Designing a nanobody against a VapB-type antitoxin

The target is a VapB-type antitoxin from Thermoprotei, possibly a single domain of it: MEPIKIKLSTGREVEINDDTVKILNKYVRTQMTLEELAKELGLNGWEEAYDLIKQVPAWIMWYPETIYKRS

The starting nanobody, numbered sequentially along its chain: QVQLVESGGGLVQAGDSLRLSCAASGRDKSRRNMGWFRQALGKEREFVAVIGGIVVESYYTDSVKGRFTISRDNAKNTVYLQMNSLKPEDTAVYYCARGRTYYLDYYDEEDYYDYWGQGTQVTVSS

This is the structural model for those sequences.
Amino acid sequence: MEPIKIKLSTGREVEINDDTVKILNKYVRTQMTLEELAKELGLNGWEEAYDLIKQVPAWIMWYPETIYKRS
Amino acid sequence: QVQLVESGGGLVQAGDSLRLSCAASGRDKSRRNMGWFRQALGKEREFVAVIGGIVVESYYTDSVKGRFTISRDNAKNTVYLQMNSLKPEDTAVYYCARGRTYYLDYYDEEDYYDYWGQGTQVTVSS
């Protein structure tokens, strides 16, 4: 997977690499809070985590099945 | 498991520049946060800089801000420390380190890192 970068409203950039995807997939499959998601990704507070997930496509959030079904 | 090897140290004069490299190898290909520390003779090892693996941001200790720049080349699995306007007080052994997590809290503490290089000497004469 080629990494893409998402720019947050704060100006910070998040690289969507394999490690980012794993953490995002954990978020959608568990009861992880936005604050916990921010900490695991290295973001500043739940607000940045919320900004990020609004921009991430659904197929990345649910990566394993979506990717295989599209190939 | 990761091995870190620093290079690029040497003897330079005040005002000169140096670029340190930290090559990462091993089976673990995680893009973890990567840091540089330094230890002057008779002093404790201190934080210099960190670059994020997920968040594309860098943080520096106050004494090097504006003079040092940390960067990474993911294709080469290498992290760099560009050191400009070097001063005698920058003389130290410089160590590369890899973060245990992607958290960007406590990155200035040694316990934050799980792998360390062997260090490269930088000596700045007046």

All structures and binding effects described here are computed predictions, not measurements.

The first variant changes the nanobody from R to D at position 31 in CDR1, and from V to N at positions 55 and 56 in CDR2. R31 forms a salt bridge with target E15, packs against N17 and makes a backbone hydrogen bond to D19. V55 rests on target G42, while V56 pairs backbones with E13 and lies against E13 and E15. The modelled interaction gets much weaker, with no reliable pose. An acid near E15 and D19 could be repelled, but the loss of either valine may also matter.

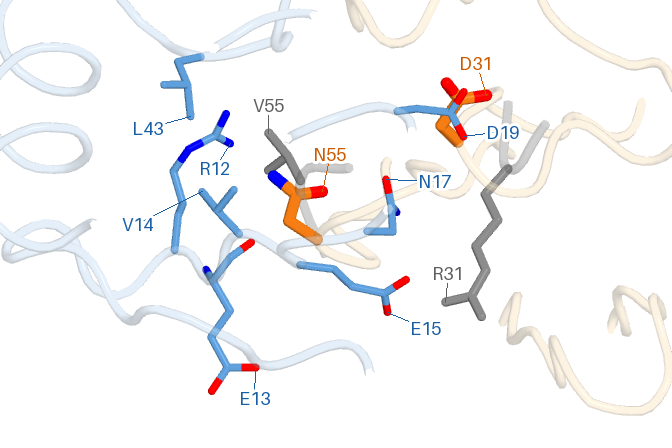
R to D at 31 and V to N at 55, overlaid on the parent pose near target E13, E15, N17 and D19, with old side chains gray, new ones orange and target residues blue. Each close-up shows one of several predicted models, with close polar atoms joined by dashes; the text goes by what most predictions agree on, which may be fewer bonds.

Next is R to L at position 32, a CDR1 residue with no consistent target contact. The substitution is predicted to be tolerated, though without gain, so it is not kept. Leucine only grazes target D19, suggesting that this position contributes little.

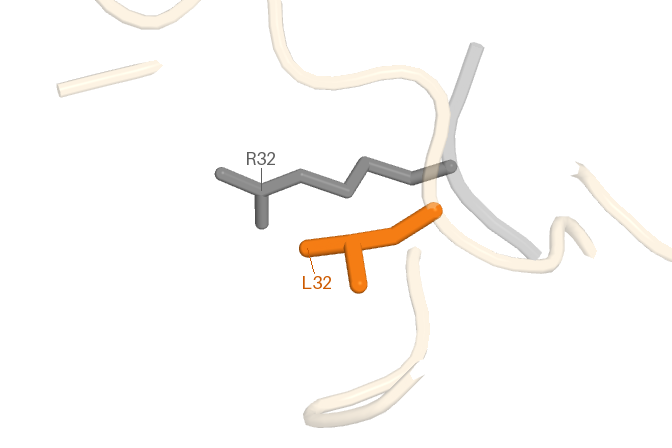
R to L at 32, with no target residue near enough to draw.

I to V at position 54 comes together with L to W at position 104 in CDR3. I54 hydrogen-bonds backbone to backbone with target E15 and nestles against D19, T20 and L41, whereas L104 just brushes G42. This variant comes out far behind in the prediction and finds no dependable placement. Valine may underfill its site, or tryptophan may be too bulky.

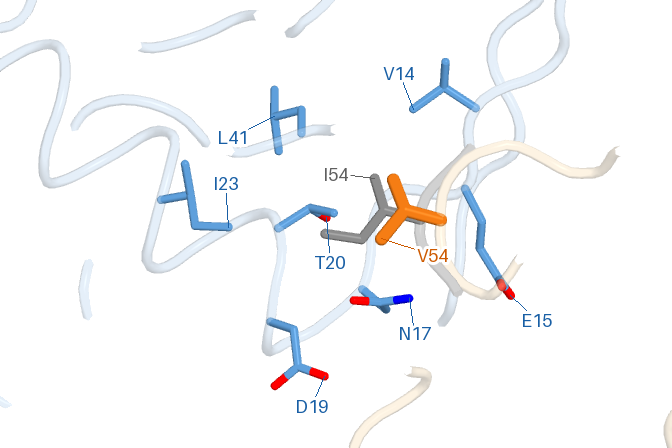
I to V at 54, among target E15, D19, T20 and L41.

In CDR1, S to V at position 30 replaces a serine that lightly touches target D19. It is predicted to diminish binding sharply, leaving no convincing pose. So faint a contact hardly explains this, although a branched, nonpolar side chain may sit poorly beside the acid.

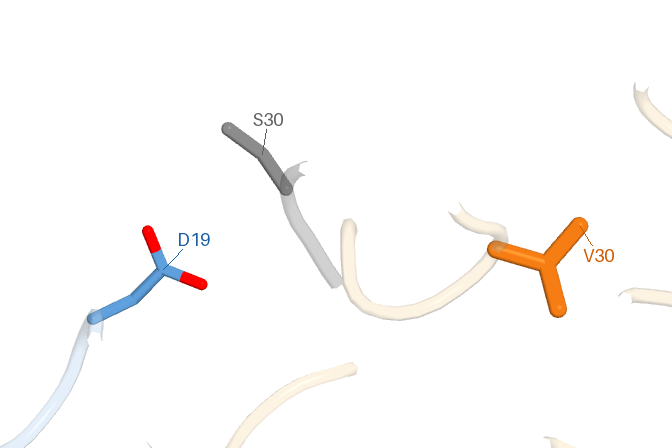
S to V at 30, overlaid on the parent pose beside target D19.

Y to L at position 59 alters a CDR2 residue that hydrogen-bonds to target R12. Predicted binding is essentially unchanged, and the parent sequence stays. Leucine makes no lasting contact, so that hydrogen bond appears dispensable.

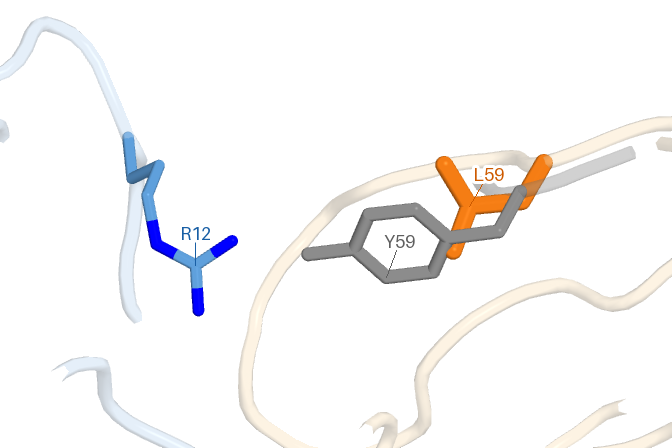
Y to L at 59, near target R12.

In CDR3, Y103 lies against K39 and E40 on a target helix. With Y to W at position 103, the variant comes out level in the prediction and is set aside. Tryptophan keeps the packing and adds a hydrogen bond to the K39 backbone, apparently to no net benefit.

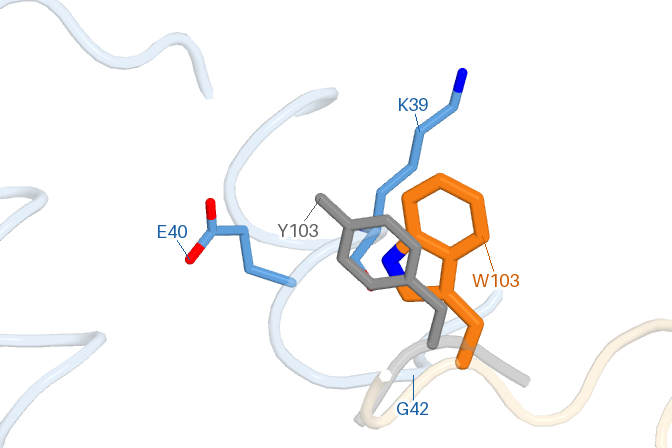
Y to W at 103, beside target K39, E40 and G42.

Y to N at position 103 puts a small amide in place of the same ring on target K39 and E40. This is predicted to boost binding, and the variant becomes the parent sequence. Asparagine only skims K39 and G42, so extra contact is not the explanation. This charged patch may suit a polar, nonaromatic side chain better than a ring.

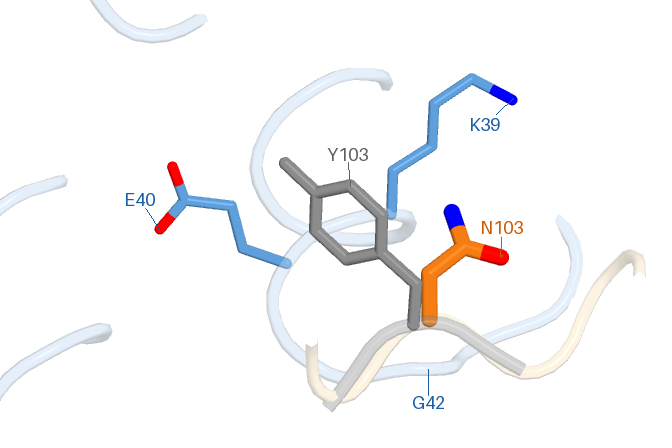
Y to N at 103, beside target K39, E40 and G42.

The next variant combines G to L at position 53 with D to F at position 105. G53, in CDR2, makes a backbone hydrogen bond to target N17, and D105, in CDR3, has no regular contact. The result is expected to be a weaker binder and is dropped. L53 retains the bond and presses on target D19, while F105 grazes L43 and N44. The nanobody's R31 gives up its former contacts for a salt bridge with D19. Leucine may be crowding it, though the two substitutions cannot be separated.

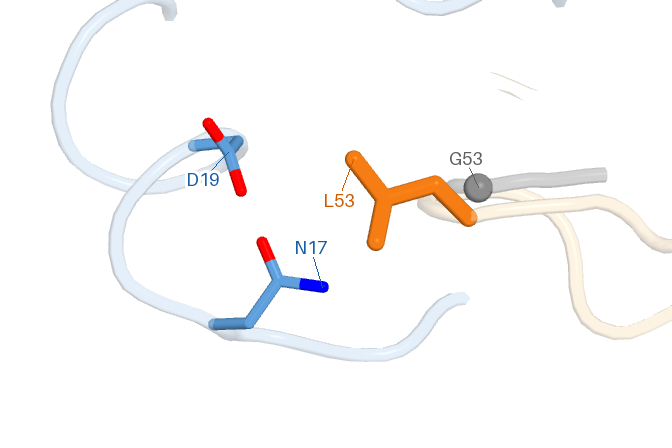
G to L at 53, next to target N17 and D19.

V to H at position 55 changes the CDR2 valine that sits against target G42. The substitution is predicted to be severely damaging, and no trustworthy pose emerges. A larger, more polar ring probably fits badly where a compact hydrophobic group meets the target loop.

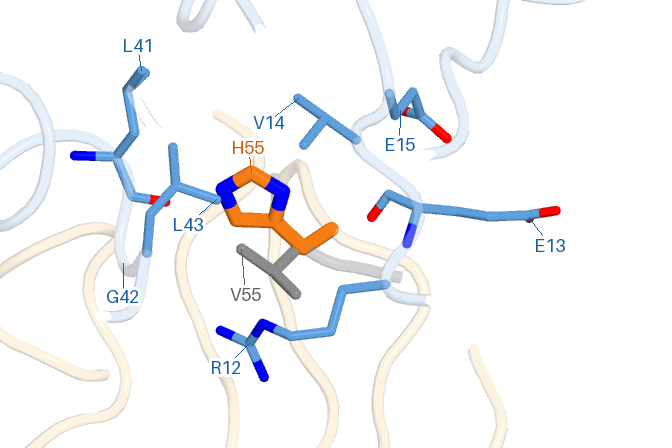
V to H at 55, overlaid on the parent pose near target R12, L41, G42 and L43.

Y to F at position 102 removes a hydroxyl in CDR3. The tyrosine hydrogen-bonds to target D19 and packs against D19, I23 and L41. The modelled interaction gets stronger, and F102 enters the parent sequence. The ring still covers D19 and I23, and the nanobody's S30 now hydrogen-bonds to D19. Ring packing seems to matter more than the hydroxyl, whose partner the serine can serve.

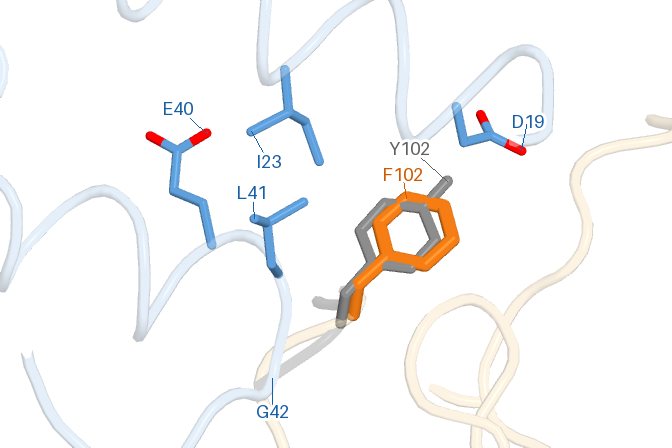
Y to F at 102, among target D19, I23 and L41.

V to N at position 55 is now paired with L to S at position 104. In the current parent sequence, V55 contacts target G42 and L43, and L104 just reaches G42. The variant is expected to be a far weaker binder, with no settled pose. Serine may contribute, but every polar replacement of V55 has accompanied a large predicted loss, suggesting a need for a nonpolar side chain.

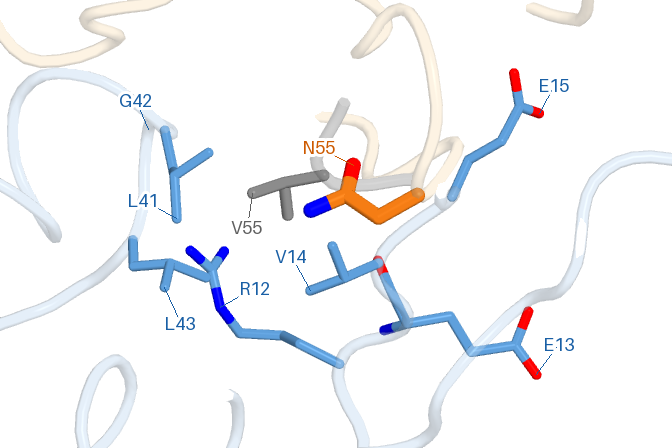
V to N at 55, overlaid on the parent pose near target G42 and L43.

N to E at position 103 replaces an asparagine that by now leans on target K39 and hydrogen-bonds to its backbone. The change is predicted to be neutral and is not adopted. Glutamate touches K39 and G42 only lightly, with no salt bridge, so either polar residue seems to do.

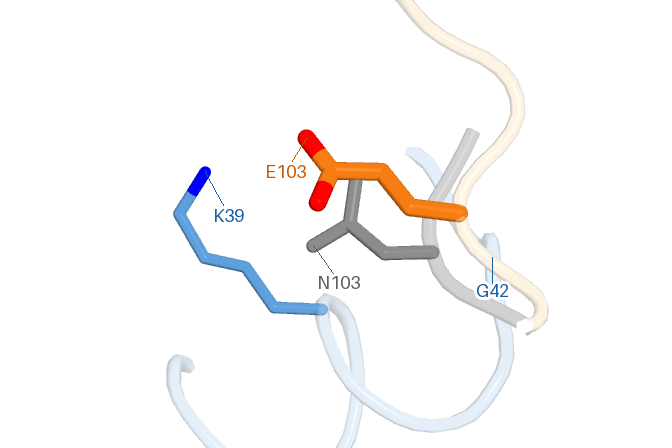
N to E at 103, near target K39 and G42.

Another variant joins F to Y at position 102 with L to N at position 104. F102 covers target D19 and I23, and L104 brushes G42. The prediction shows no real difference, so the parent sequence stands. Y102 regains its hydrogen bond to D19 as the nanobody's S30 loses its own, and N104 grazes target R12. The nanobody's V55 moves onto R12 while E57 and Y59 let go. These exchanges may simply cancel.

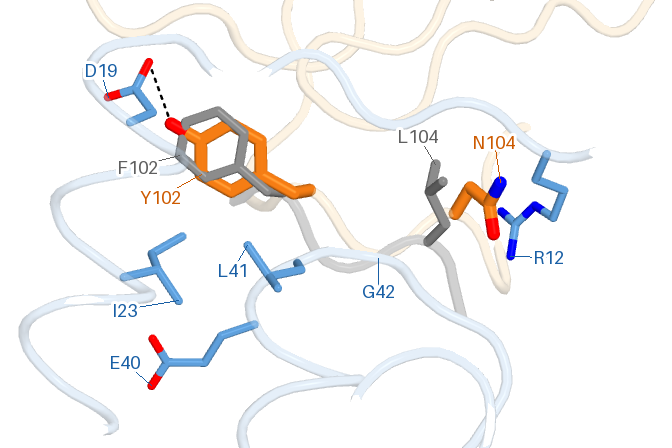
F to Y at 102 and L to N at 104, with target R12, D19, I23 and G42.

G to A at position 99 is then combined with N to E at position 103. G99, in CDR3, has no stable target contact, while N103 packs on target K39 and bonds to its backbone. The variant comes out ahead in the prediction, and both substitutions are carried forward. E103 lies against K39, and A99 still has no steady partner. Since E103 alone was neutral in the same parent sequence, alanine is the likely source of the gain, perhaps by stiffening the loop.

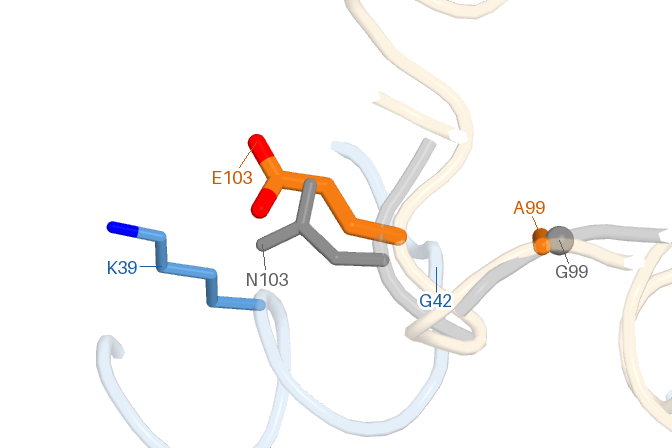
N to E at 103 and G to A at 99, with target K39 and G42.

G to A at position 53 accompanies F to N at position 102. The glycine has its backbone bond to target N17, and the phenylalanine rests on D19 and I23. Together they are predicted to diminish binding and are not kept. A53 preserves the bond, but N102 leaves I23 and only skirts D19, E40, L41 and G42. The nanobody's S30 and I54 also lose contacts with D19. The missing ring is a plausible cause, although alanine may share the blame.

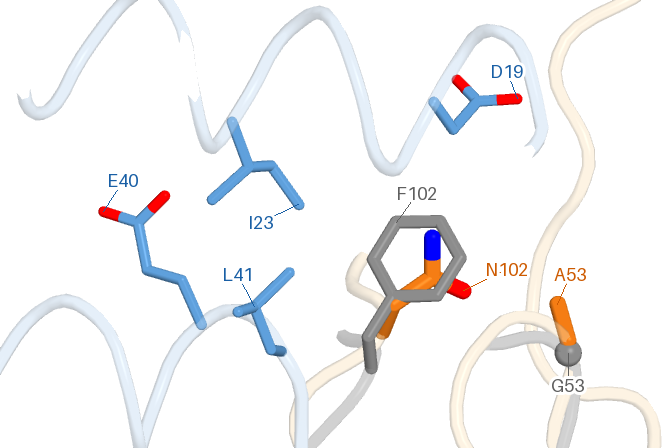
F to N at 102 and G to A at 53, with target D19, I23, E40 and L41.

V to I at position 56 arrives with F to Y at position 102 and L to N at position 104. V56 pairs backbones with target E13 and packs against it, F102 sits on D19 and I23, and L104 lightly meets R12 and G42. The combination is predicted to be advantageous and becomes the parent sequence. I56 keeps the pairing and extends its packing to target E15. Y102 settles on I23 and L41, and N104 lies on G42 and hydrogen-bonds to N44. The nanobody's V55 again gains contact with R12 as E57 and Y59 lose theirs. The substitutions at 102 and 104 were neutral earlier, which hints at a role for isoleucine, but the parent sequence was different then.

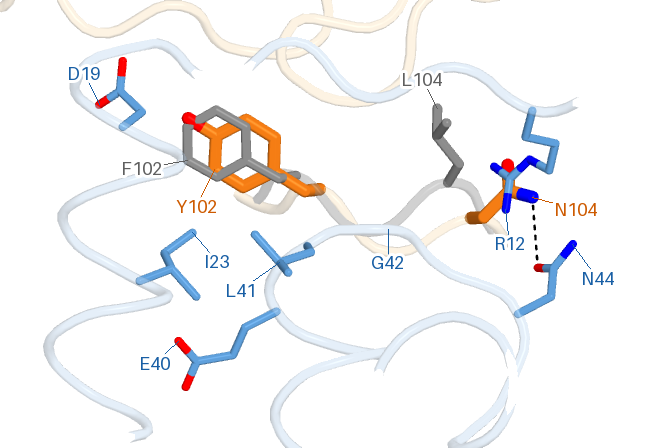
F to Y at 102 and L to N at 104, with target I23, L41, G42 and N44.

N to T at position 104 exchanges the amide that contacts target G42 and hydrogen-bonds to N44. The modelled interaction gets far weaker, so asparagine stays. Threonine holds on to G42 but loses N44, and new contacts between the nanobody's Y102 and target D19 do not compensate. The lost bond probably matters, but leucine served here without it, so threonine's branching near the backbone may also strain the loop.

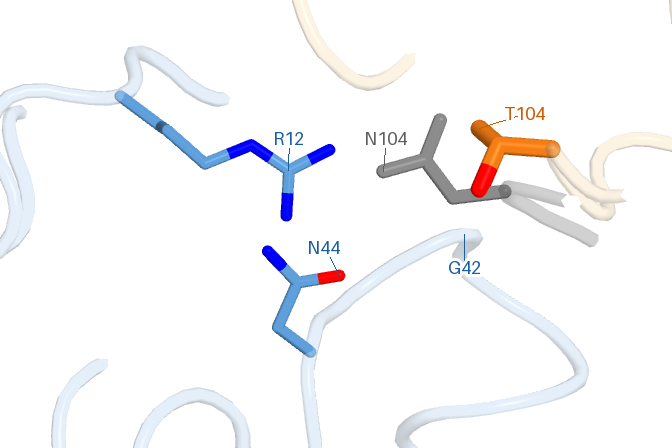
N to T at 104, near target R12, G42 and N44.

S to V at position 30, R to Q at position 31 and I to L at position 54 are tried together. S30 grazes target D19, R31 engages E15, N17 and D19, and I54 pairs with E15 while packing on D19, T20 and L41. The variant falls far behind in the prediction, without a credible pose. V30 caused a large predicted loss by itself earlier, so the cost of removing the charge or reshaping the isoleucine remains unknown.

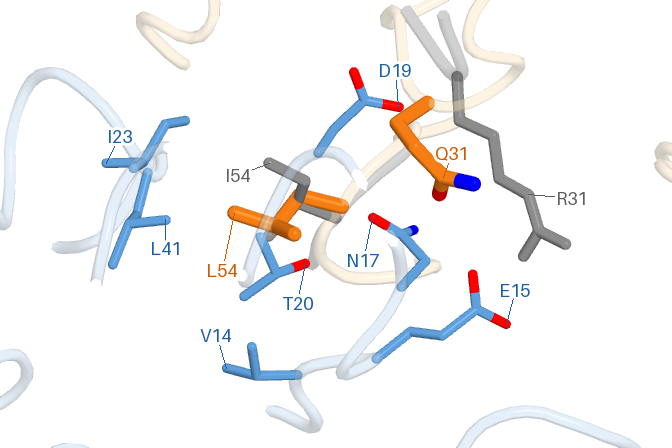
I to L at 54 and R to Q at 31, overlaid on the parent pose near target E15, N17, D19, T20 and L41.

The best design overall carries I56, A99, E103 and N104, with tyrosine restored at 102. It has a confidently modelled interface and is expected to be a much stronger binder than the starting nanobody.

Its sequence is: QVQLVESGGGLVQAGDSLRLSCAASGRDKSRRNMGWFRQALGKEREFVAVIGGIVIESYYTDSVKGRFTISRDNAKNTVYLQMNSLKPEDTAVYYCARARTYENDYYDEEDYYDYWGQGTQVTVSS

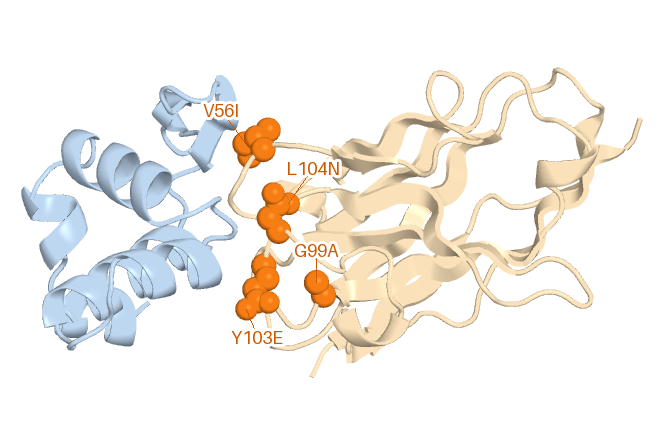
The final complex, with the target pale blue, the nanobody pale orange and side chains that differ from the start shown as orange spheres.

Against this target, the predictions favor a CDR2 whose backbone pairs with the strand at E13 and E15, with compact hydrophobic side chains at nanobody positions 54 to 56. I54 packs against target D19, T20 and L41, V55 against R12, and I56 against E13 and E15. On either side, the nanobody's G53 bonds to target N17, and its E57 forms a salt bridge with R12 in the final model. In CDR1, they favor a small polar serine at 30 near target D19, and the best design keeps the positive R31 facing target E15.

In CDR3, the predictions favor alanine at 99, an aromatic ring at 102 against target I23, asparagine or glutamate at 103 beside target K39, and asparagine at 104 reaching target N44. Nanobody positions 32 and 59 accept leucine. The clearest things to avoid are valine at 30, histidine at 55 and threonine at 104. Replacing R31, G53 or I54, putting asparagine at 55 or 56, or removing the ring at 102 also looks risky, though those substitutions were only tried in combination.